The starting design is an antibody Fv that sits with its heavy chain (HC) against a helix near the target's N terminus and its light chain (LC) mainly against nearby strands. The target is a ChsH2 rubredoxin-like zinc ribbon domain-containing protein from the Terrabacteria group. Every structure and outcome described here is a model's prediction, and none comes from experiment.

Target sequence: MALTLERNVLKFYQGLEQGIIYGRKCTECGAVEFPPHYACNECGYHETEWVELSGKGVLKSVILPVSLNADNKLAAIGDYCFGIVQLEEGCEFNSTIFGVNAENADAIRAKLPVPVHAKFVPMDGYTTLLFEVDKDAL

Starting design: VH: QVQLVQSGAEVKKPGASVKVSCKASGYTFTTSSINWVRQAPGQGLEWMGEILASLGLTYYDEKFQGRVTMTRDTSISTAYMELSRLRSDDTAVYYCAREGETRTFGFAYWGQGTTVTVSS VL: DIQMTQSPSFLSASVGDRVTITCRASQYVGKYLAWYQQKPEKAPKRLIYKASSLDSGVPSRFSGSGSGTEFTLTISSLQPEDFATYYCQQDYNGEYTFGQGTKLEIK

Backbone model:
């Protein structure tokens, strides 16, 4: 079991280096699983296939970082929050979302859910996947 | 042009280790994994494992777990495969390979192979 | 582990013949199947990816078909340069399992 999860993790991160967001879709029920490290057994033990995800979704909650939990690398990129993202393919997960700060958080909360899109973020020698509020959401 | 160039042939005694290199060019090294595949004389292809060049994450086939170590040096675009406690049945040609362009899967690019001979 | 079984293991045919090689997976692999050609003392060369897509520069006499657990490689009109060993390979769960190979000899 752990070996299978490690293989899926490698494929997912290789995809990000190529600008691709991989998920897995059940061939029987159509449920989409994303990301591999948040994988859930909701789809059961059905046959699945790799699927490319659009990276489009909505933000469903906003939690601002506090000074004790602040991440200096993320803060250097821009203002951010934590929250629940739901992709248009249906999967939900916790993520980091750029474009949110103390000045706009209440306005954004009042309009939830708001549109977000995937942001491919370069780190020290690799790419990770985070999200950003669409410009016109507020 | 994507190119994978491997280190030269090696002759080793049982119990020793061998480290094969694979220098990549013609693409951004960190955008792909490097896979290692071996072929014993007269035999088929056997996948050994892979390393994701960006993160250095590895996955080894169960047969080689505990004897193989895959590493890379991103500053010189080079991957390495080290096999320890060599036995005579490790005599083979060792290939490095890279997956094809986005969404094609499979190994589109192969090194020329490195012959490792294990004999007393 | 997903096991890949090729048949036949050996095949002898004449120039111009239609040749078919079969690959069976021990479990579902969707269309995540590649075909390789290997000539003596050379690295393998990918011919087909995703079960049926021809690689760039591969002659149109080569074709692949199948999905799930059963796959075929077809050479519609065998040429002298097609003497080689052919391998299938699955890439379904990031597991890269090769078939045992099919050696094709030209009469």

Numbering runs sequentially along each chain and follows no antibody scheme. Binder residues carry HC or LC, and unprefixed residues belong to the target. The second HC loop lays leucines over L10, Y13 and Y126, while the third reaches K11, Q14, I20 and E52. LC tyrosines cover the stretch from E47 to W50, and both chains meet R7. Each design is compared with the current lead, initially this Fv.

The first design swaps E to R at HC position 99 and Y to E at LC position 92. HC E99 forms a salt bridge with K11 and a hydrogen bond to Q14, while LC Y92 bonds to R24 and the T48 backbone. On this prediction, the pair would make binding weaker. No reliable pose emerges, but repulsion is a plausible cause, since the arginine would face K11 and the glutamate would lie near E47 and E49.

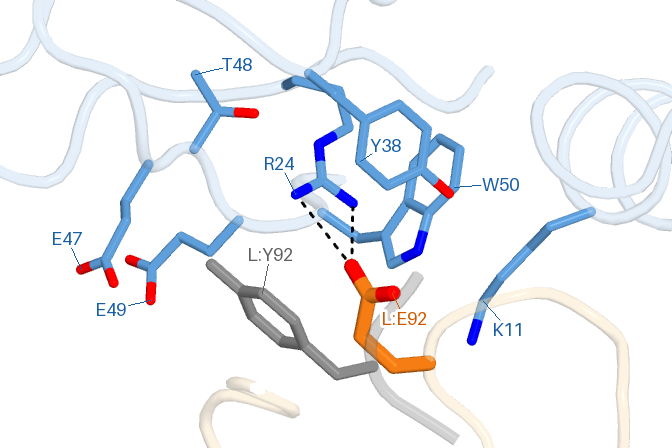
Y to E at LC position 92 near R24, E47 and T48, with the old side chain gray, the new one orange and target residues blue. In every panel, a dashed line is a polar contact in that particular model; the description keeps to bonds found in a majority of the models.

The second design swaps S to R at HC position 33 and S to G at HC position 54. The former serine grazes Q14, and the latter rests against E17 and Y126. All told, this variant is predicted to bind far more weakly. Its placement is uncertain. Arginine may crowd the helix, or glycine may loosen the second HC loop.

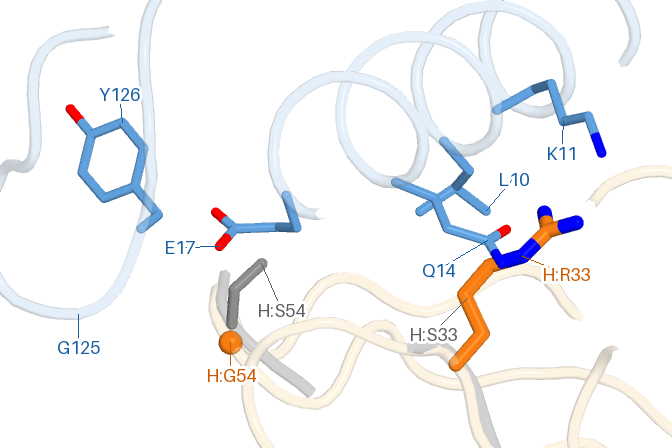
S to R at HC position 33 and S to G at HC position 54, with Q14, E17 and Y126.

Next come L to A at HC position 52 and L to G at HC position 55. HC L52 covers L10, Y13 and Q14, and HC L55 lies against Y13 and Y126. With these swaps, the modelled binder may well hold the target far less avidly. The model cannot place it convincingly, probably because the shortened residues no longer bury this largely hydrophobic patch.

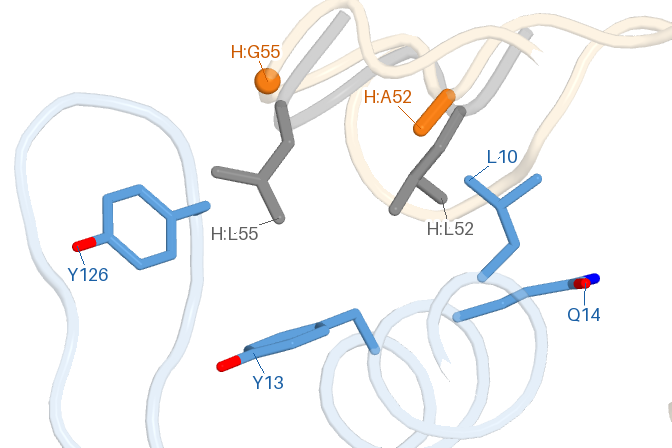
L to A at HC position 52 and L to G at HC position 55, beside L10, Y13, Q14 and Y126.

The fourth design combines S to R at HC position 54, Y to S at LC position 32 and D to I at LC position 91. HC S54 adjoins E17 and Y126, LC Y32 lies on E49 and W50 and bonds to the W50 backbone, and LC D91 has no steady partner. The prediction is that binding would be much weaker. Without a dependable pose, lost aromatic packing and crowding near Y126 both remain possible causes.

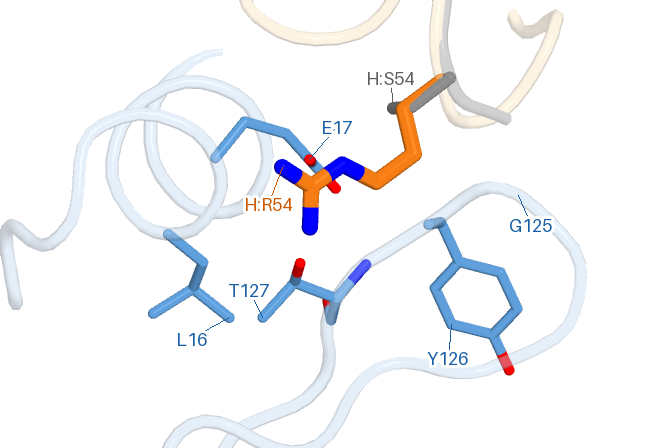
S to R at HC position 54, with E17, G125 and Y126.

Another design swaps S to P at HC position 54, Y to D at LC position 32 and Y to R at LC position 92. The serine meets E17 and Y126, and the tyrosines together engage R24 and T48 through W50. Overall, the variant is computed to bind far more weakly. Its contacts are unresolved, though proline could distort the loop and aspartate would put a negative charge beside E49.

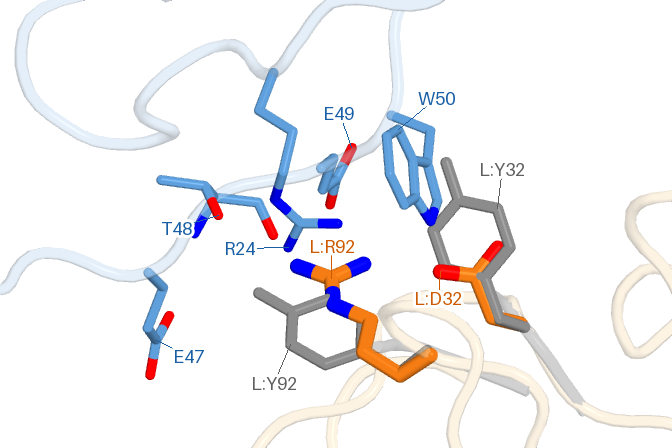
Y to R at LC position 92 and Y to D at LC position 32, near R24, T48, E49 and W50.

The sixth design swaps G to D at LC position 94, where the glycine only brushes R7. With this swap, the binder is expected to hold the target about as before. The aspartate makes glancing contact with R7 and Y38 but forms no salt bridge, which may be why the charge adds little. The starting design remains the current lead.

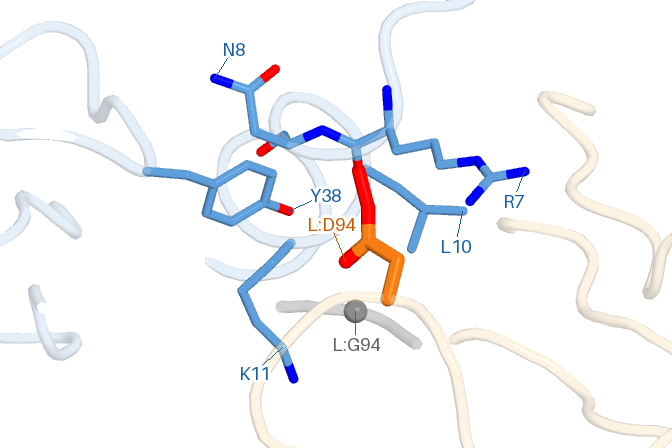
G to D at LC position 94, with R7 and Y38.

The seventh design makes the swaps S to A at HC position 54, Y to F at LC position 32 and N to S at LC position 93. The serine touches E17 and Y126, the tyrosine bonds to the W50 backbone, and the asparagine bonds to R24. On this prediction, the three would weaken binding greatly. No trustworthy pose results. Each swap removes or shortens a polar group, suggesting that precise polar contacts matter at one or more of these sites.

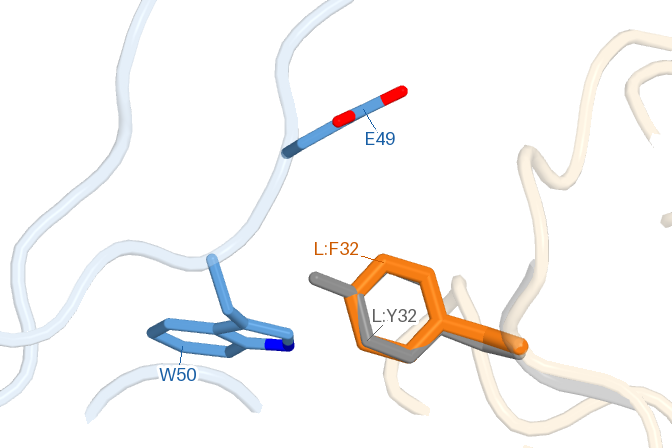
Y to F at LC position 32, beside E49 and W50.

The eighth design swaps T to Q at HC position 30, Y to S at HC position 59 and F to H at HC position 105. The threonine skims E17, the tyrosine lies against R7 and bonds to it, and the phenylalanine rests on K11. All told, this variant is predicted to bind more strongly, and it becomes the current lead.

HC S59 keeps a hydrogen bond to R7, while HC Q30 lightly touches E17 and G125 and HC H105 scarcely reaches K11. The pose shifts, so that HC S33 bonds to Q14, HC L57 reaches V9 and LC Y92 meets E49. Meanwhile HC E99 loses its bridge to K11, and LC Y28 leaves E47 and E49. The gain may come from this reseating, and cannot be assigned to any one swap.

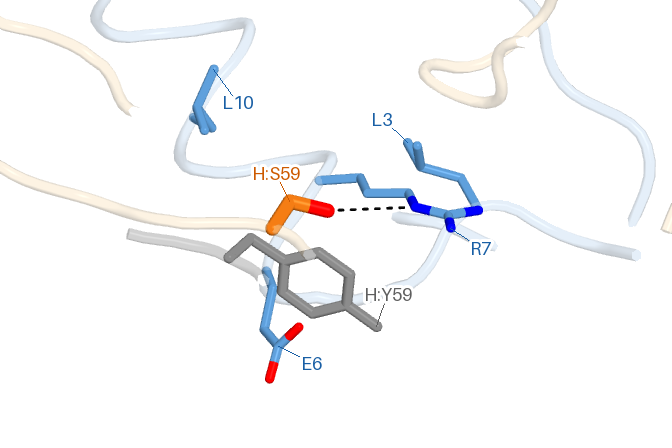
Y to S at HC position 59, with E6, R7 and L10.

The ninth design swaps T to A at HC position 58 and Q to L at LC position 27. The threonine has only faint contact with E6 and L10, as does the glutamine with M1. With these swaps, the model suggests, the binder may well bind far less avidly. It finds no settled pose, and such marginal contacts do not explain so large a loss.

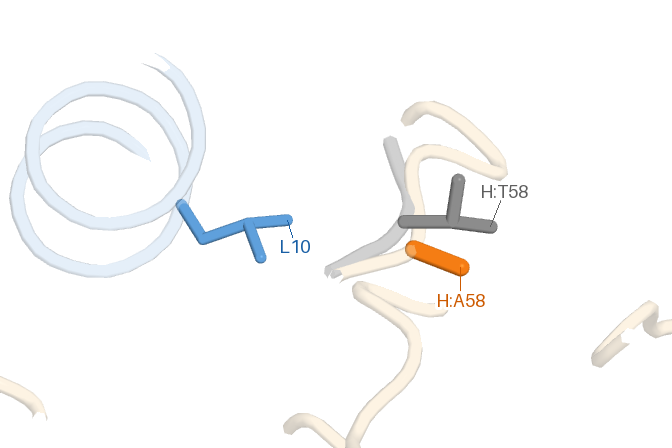
T to A at HC position 58, near L10.

The tenth design joins L to M at HC position 52, T to A at HC position 58 and Y to D at LC position 92. In the current lead, the leucine covers L10, Y13 and Q14, the threonine grazes E6 and L10, and the tyrosine lies on E49. As computed, the set would make binding much weaker. The pose is undetermined. Aspartate might repel E49, but the alanine shared with the previous design is also suspect.

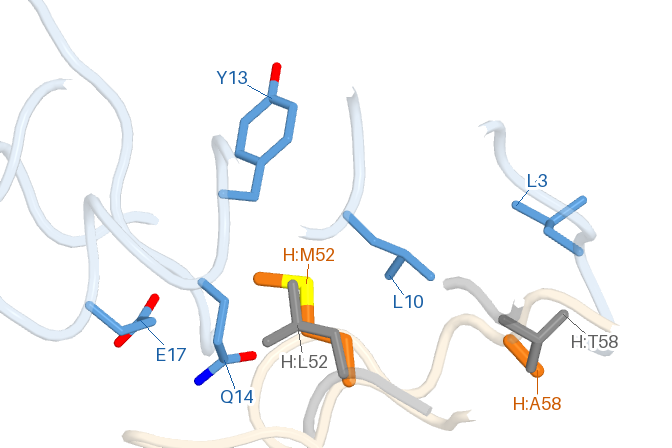
L to M at HC position 52 and T to A at HC position 58, with L10, Y13 and Q14.

Next are S to T at HC position 54, S to D at HC position 59 and R to L at HC position 103. HC S54 sits against E17 and Y126, HC S59 bonds to R7, and HC R103 lies on I20 and forms a salt bridge with E52. Taken together, these swaps give a variant predicted to bind far more weakly. No contacts can be read reliably, although branched threonine may fit poorly in the serine's space.

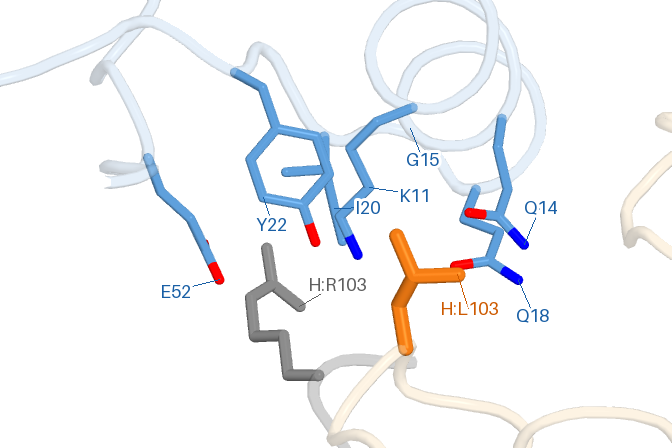
R to L at HC position 103, among K11, I20, Y22 and E52.

The twelfth design swaps S to R at HC position 32, S to L at HC position 54 and R to Y at HC position 103. HC S32 just reaches Q18, HC S54 meets E17 and Y126, and HC R103 engages I20 and E52. With these swaps, the binder is expected to bind much less avidly. Its position is again unclear, and added bulk at either serine could be responsible.

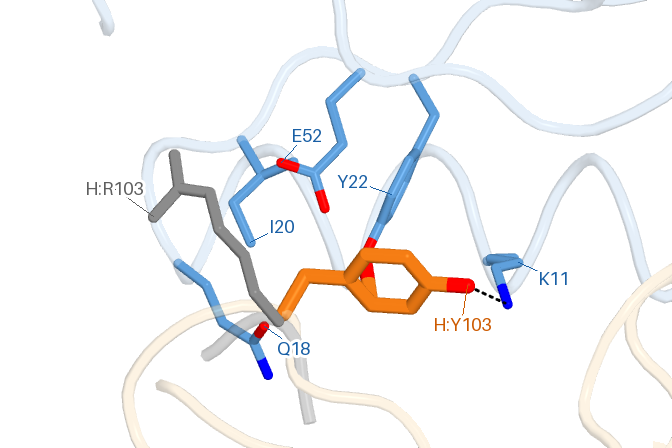
R to Y at HC position 103, with Q18, I20, Y22 and E52.

The thirteenth design swaps L to S at HC position 55, L to A at HC position 57 and N to T at LC position 93. The leucines together cover V9, L10, Y13 and Y126, and the asparagine bonds to R24 and the T48 backbone. On this prediction, binding would be far weaker. No convincing pose appears, perhaps because hydrophobic cover and polar anchoring are reduced together. The eighth design remains the current lead.

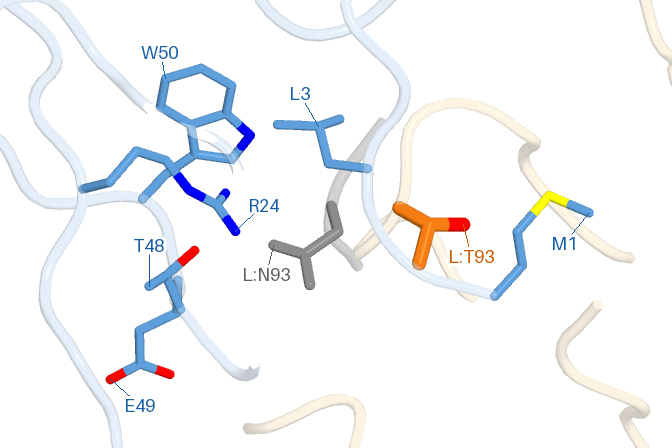
N to T at LC position 93, near R24, T48 and E49.

The fourteenth design swaps R to I at HC position 103, where the arginine lies along I20 and pairs with E52. All told, this variant is modelled to bind more strongly, and it becomes the current lead. The pose shifts, and the isoleucine nestles against K11, Q14, Y22 and W50. HC E50 and HC E99 both gain salt bridges to K11, and HC E101 gains a backbone hydrogen bond with Q18. In exchange, HC S33 loses its bond to Q14, LC Y92 leaves E49 and LC N93 loses its bond to T48.

Because this swap is made alone, the gain belongs to it. A compact hydrophobic side chain probably suits the aromatic surface of Y22 and W50, and removing a positive charge may help K11 approach the binder's acids. The earlier leucine and tyrosine each came with other swaps, including one at HC position 54, so their own merits are unknown.

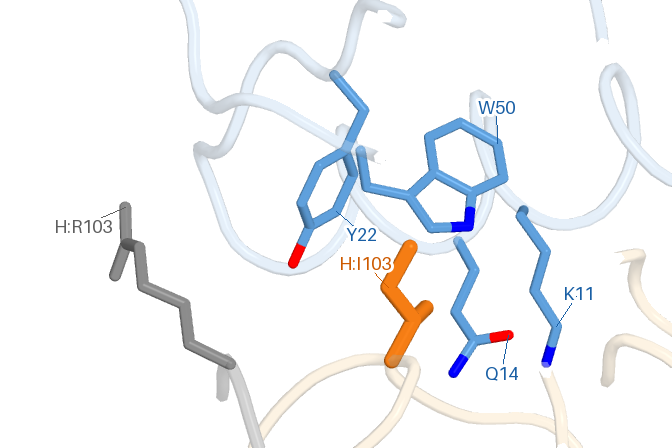
R to I at HC position 103, with K11, Q14, Y22 and W50.

The fifteenth design swaps E to T at HC position 99 and Y to K at LC position 92. The glutamate engages K11 and Q14, and the tyrosine makes hydrogen bonds with R24 and T48. With this pair, the modelled binder may well bind much as before, and the current lead is kept. Threonine retains the Q14 bond, while lysine bridges to E47 and makes a backbone hydrogen bond with W50. These gains may offset the lost contacts. The contrast with the first design suggests that these positions tolerate replacement better than mismatched charge.

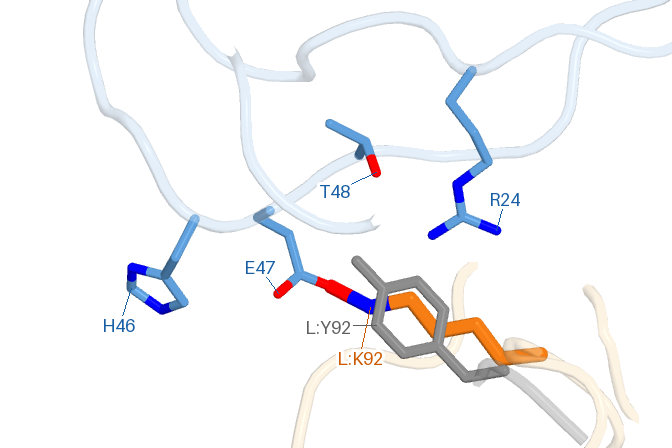
Y to K at LC position 92, beside R24, H46, E47 and T48.

The sixteenth design swaps S to Y at HC position 59 and Y to V at LC position 96. The serine touches and bonds to R7, and the LC tyrosine bonds to K11. On this prediction, the pair would make binding stronger, and both swaps are kept. The restored HC Y59 lies against E6 and R7, while LC V96 only grazes R7. Elsewhere, LC D91 gains a salt bridge to R7, LC G94 makes a backbone hydrogen bond with Y38 and HC T104 meets K11. HC E101 loses its bond to Q18, and LC Y28 leaves T27. The smaller valine may make room around R7, but neither swap is tested alone.

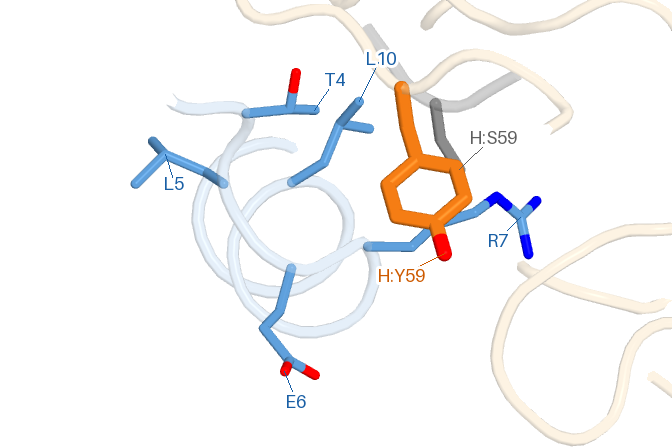
S to Y at HC position 59, with E6, R7 and L10.

This design is the best of the series, with predicted binding far stronger than at the start and an interface modelled with moderate confidence. It differs from the start by carrying HC Q30, HC I103, HC H105 and LC V96.

Final design: VH: QVQLVQSGAEVKKPGASVKVSCKASGYTFQTSSINWVRQAPGQGLEWMGEILASLGLTYYDEKFQGRVTMTRDTSISTAYMELSRLRSDDTAVYYCAREGETITHGFAYWGQGTTVTVSS VL: DIQMTQSPSFLSASVGDRVTITCRASQYVGKYLAWYQQKPEKAPKRLIYKASSLDSGVPSRFSGSGSGTEFTLTISSLQPEDFATYYCQQDYNGEVTFGQGTKLEIK

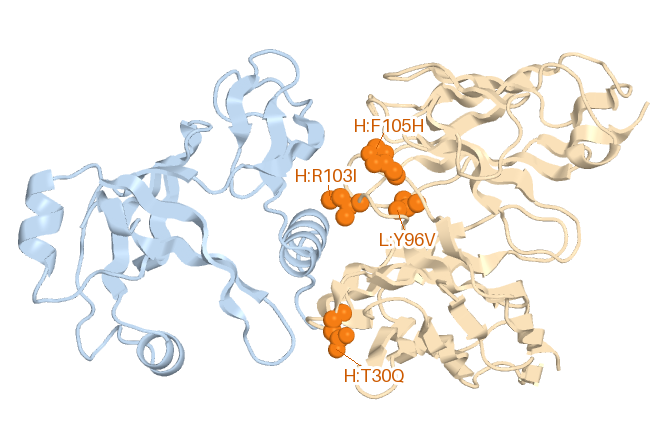
The whole final complex, with the target pale blue, the binder pale orange and side chains that differ from the start as orange spheres.

The predictions favor a binder that covers L10, Y13 and Y126 with leucines at HC positions 52, 55 and 57, and sets isoleucine at HC position 103 against Y22 and W50, the only gain traced to a single swap. Acids at HC positions 50 and 99 and LC position 91 complement R7 and K11. Along the strands, the favored arrangement keeps LC Y32 bonded to the W50 backbone and LC N93 bonded to R24. HC position 59 accommodates serine or tyrosine, and threonine at HC position 99 is tolerated together with lysine at LC position 92.

The predictions disfavor trimming the leucines, placing a positive charge at HC position 99, or placing acids at LC positions 32 and 92. They also support retaining the small hydroxyl side chains of HC S54 and HC T58, since every design that replaces either fares far worse. All of these cautions rest on combined swaps, so the contribution of each position remains an inference.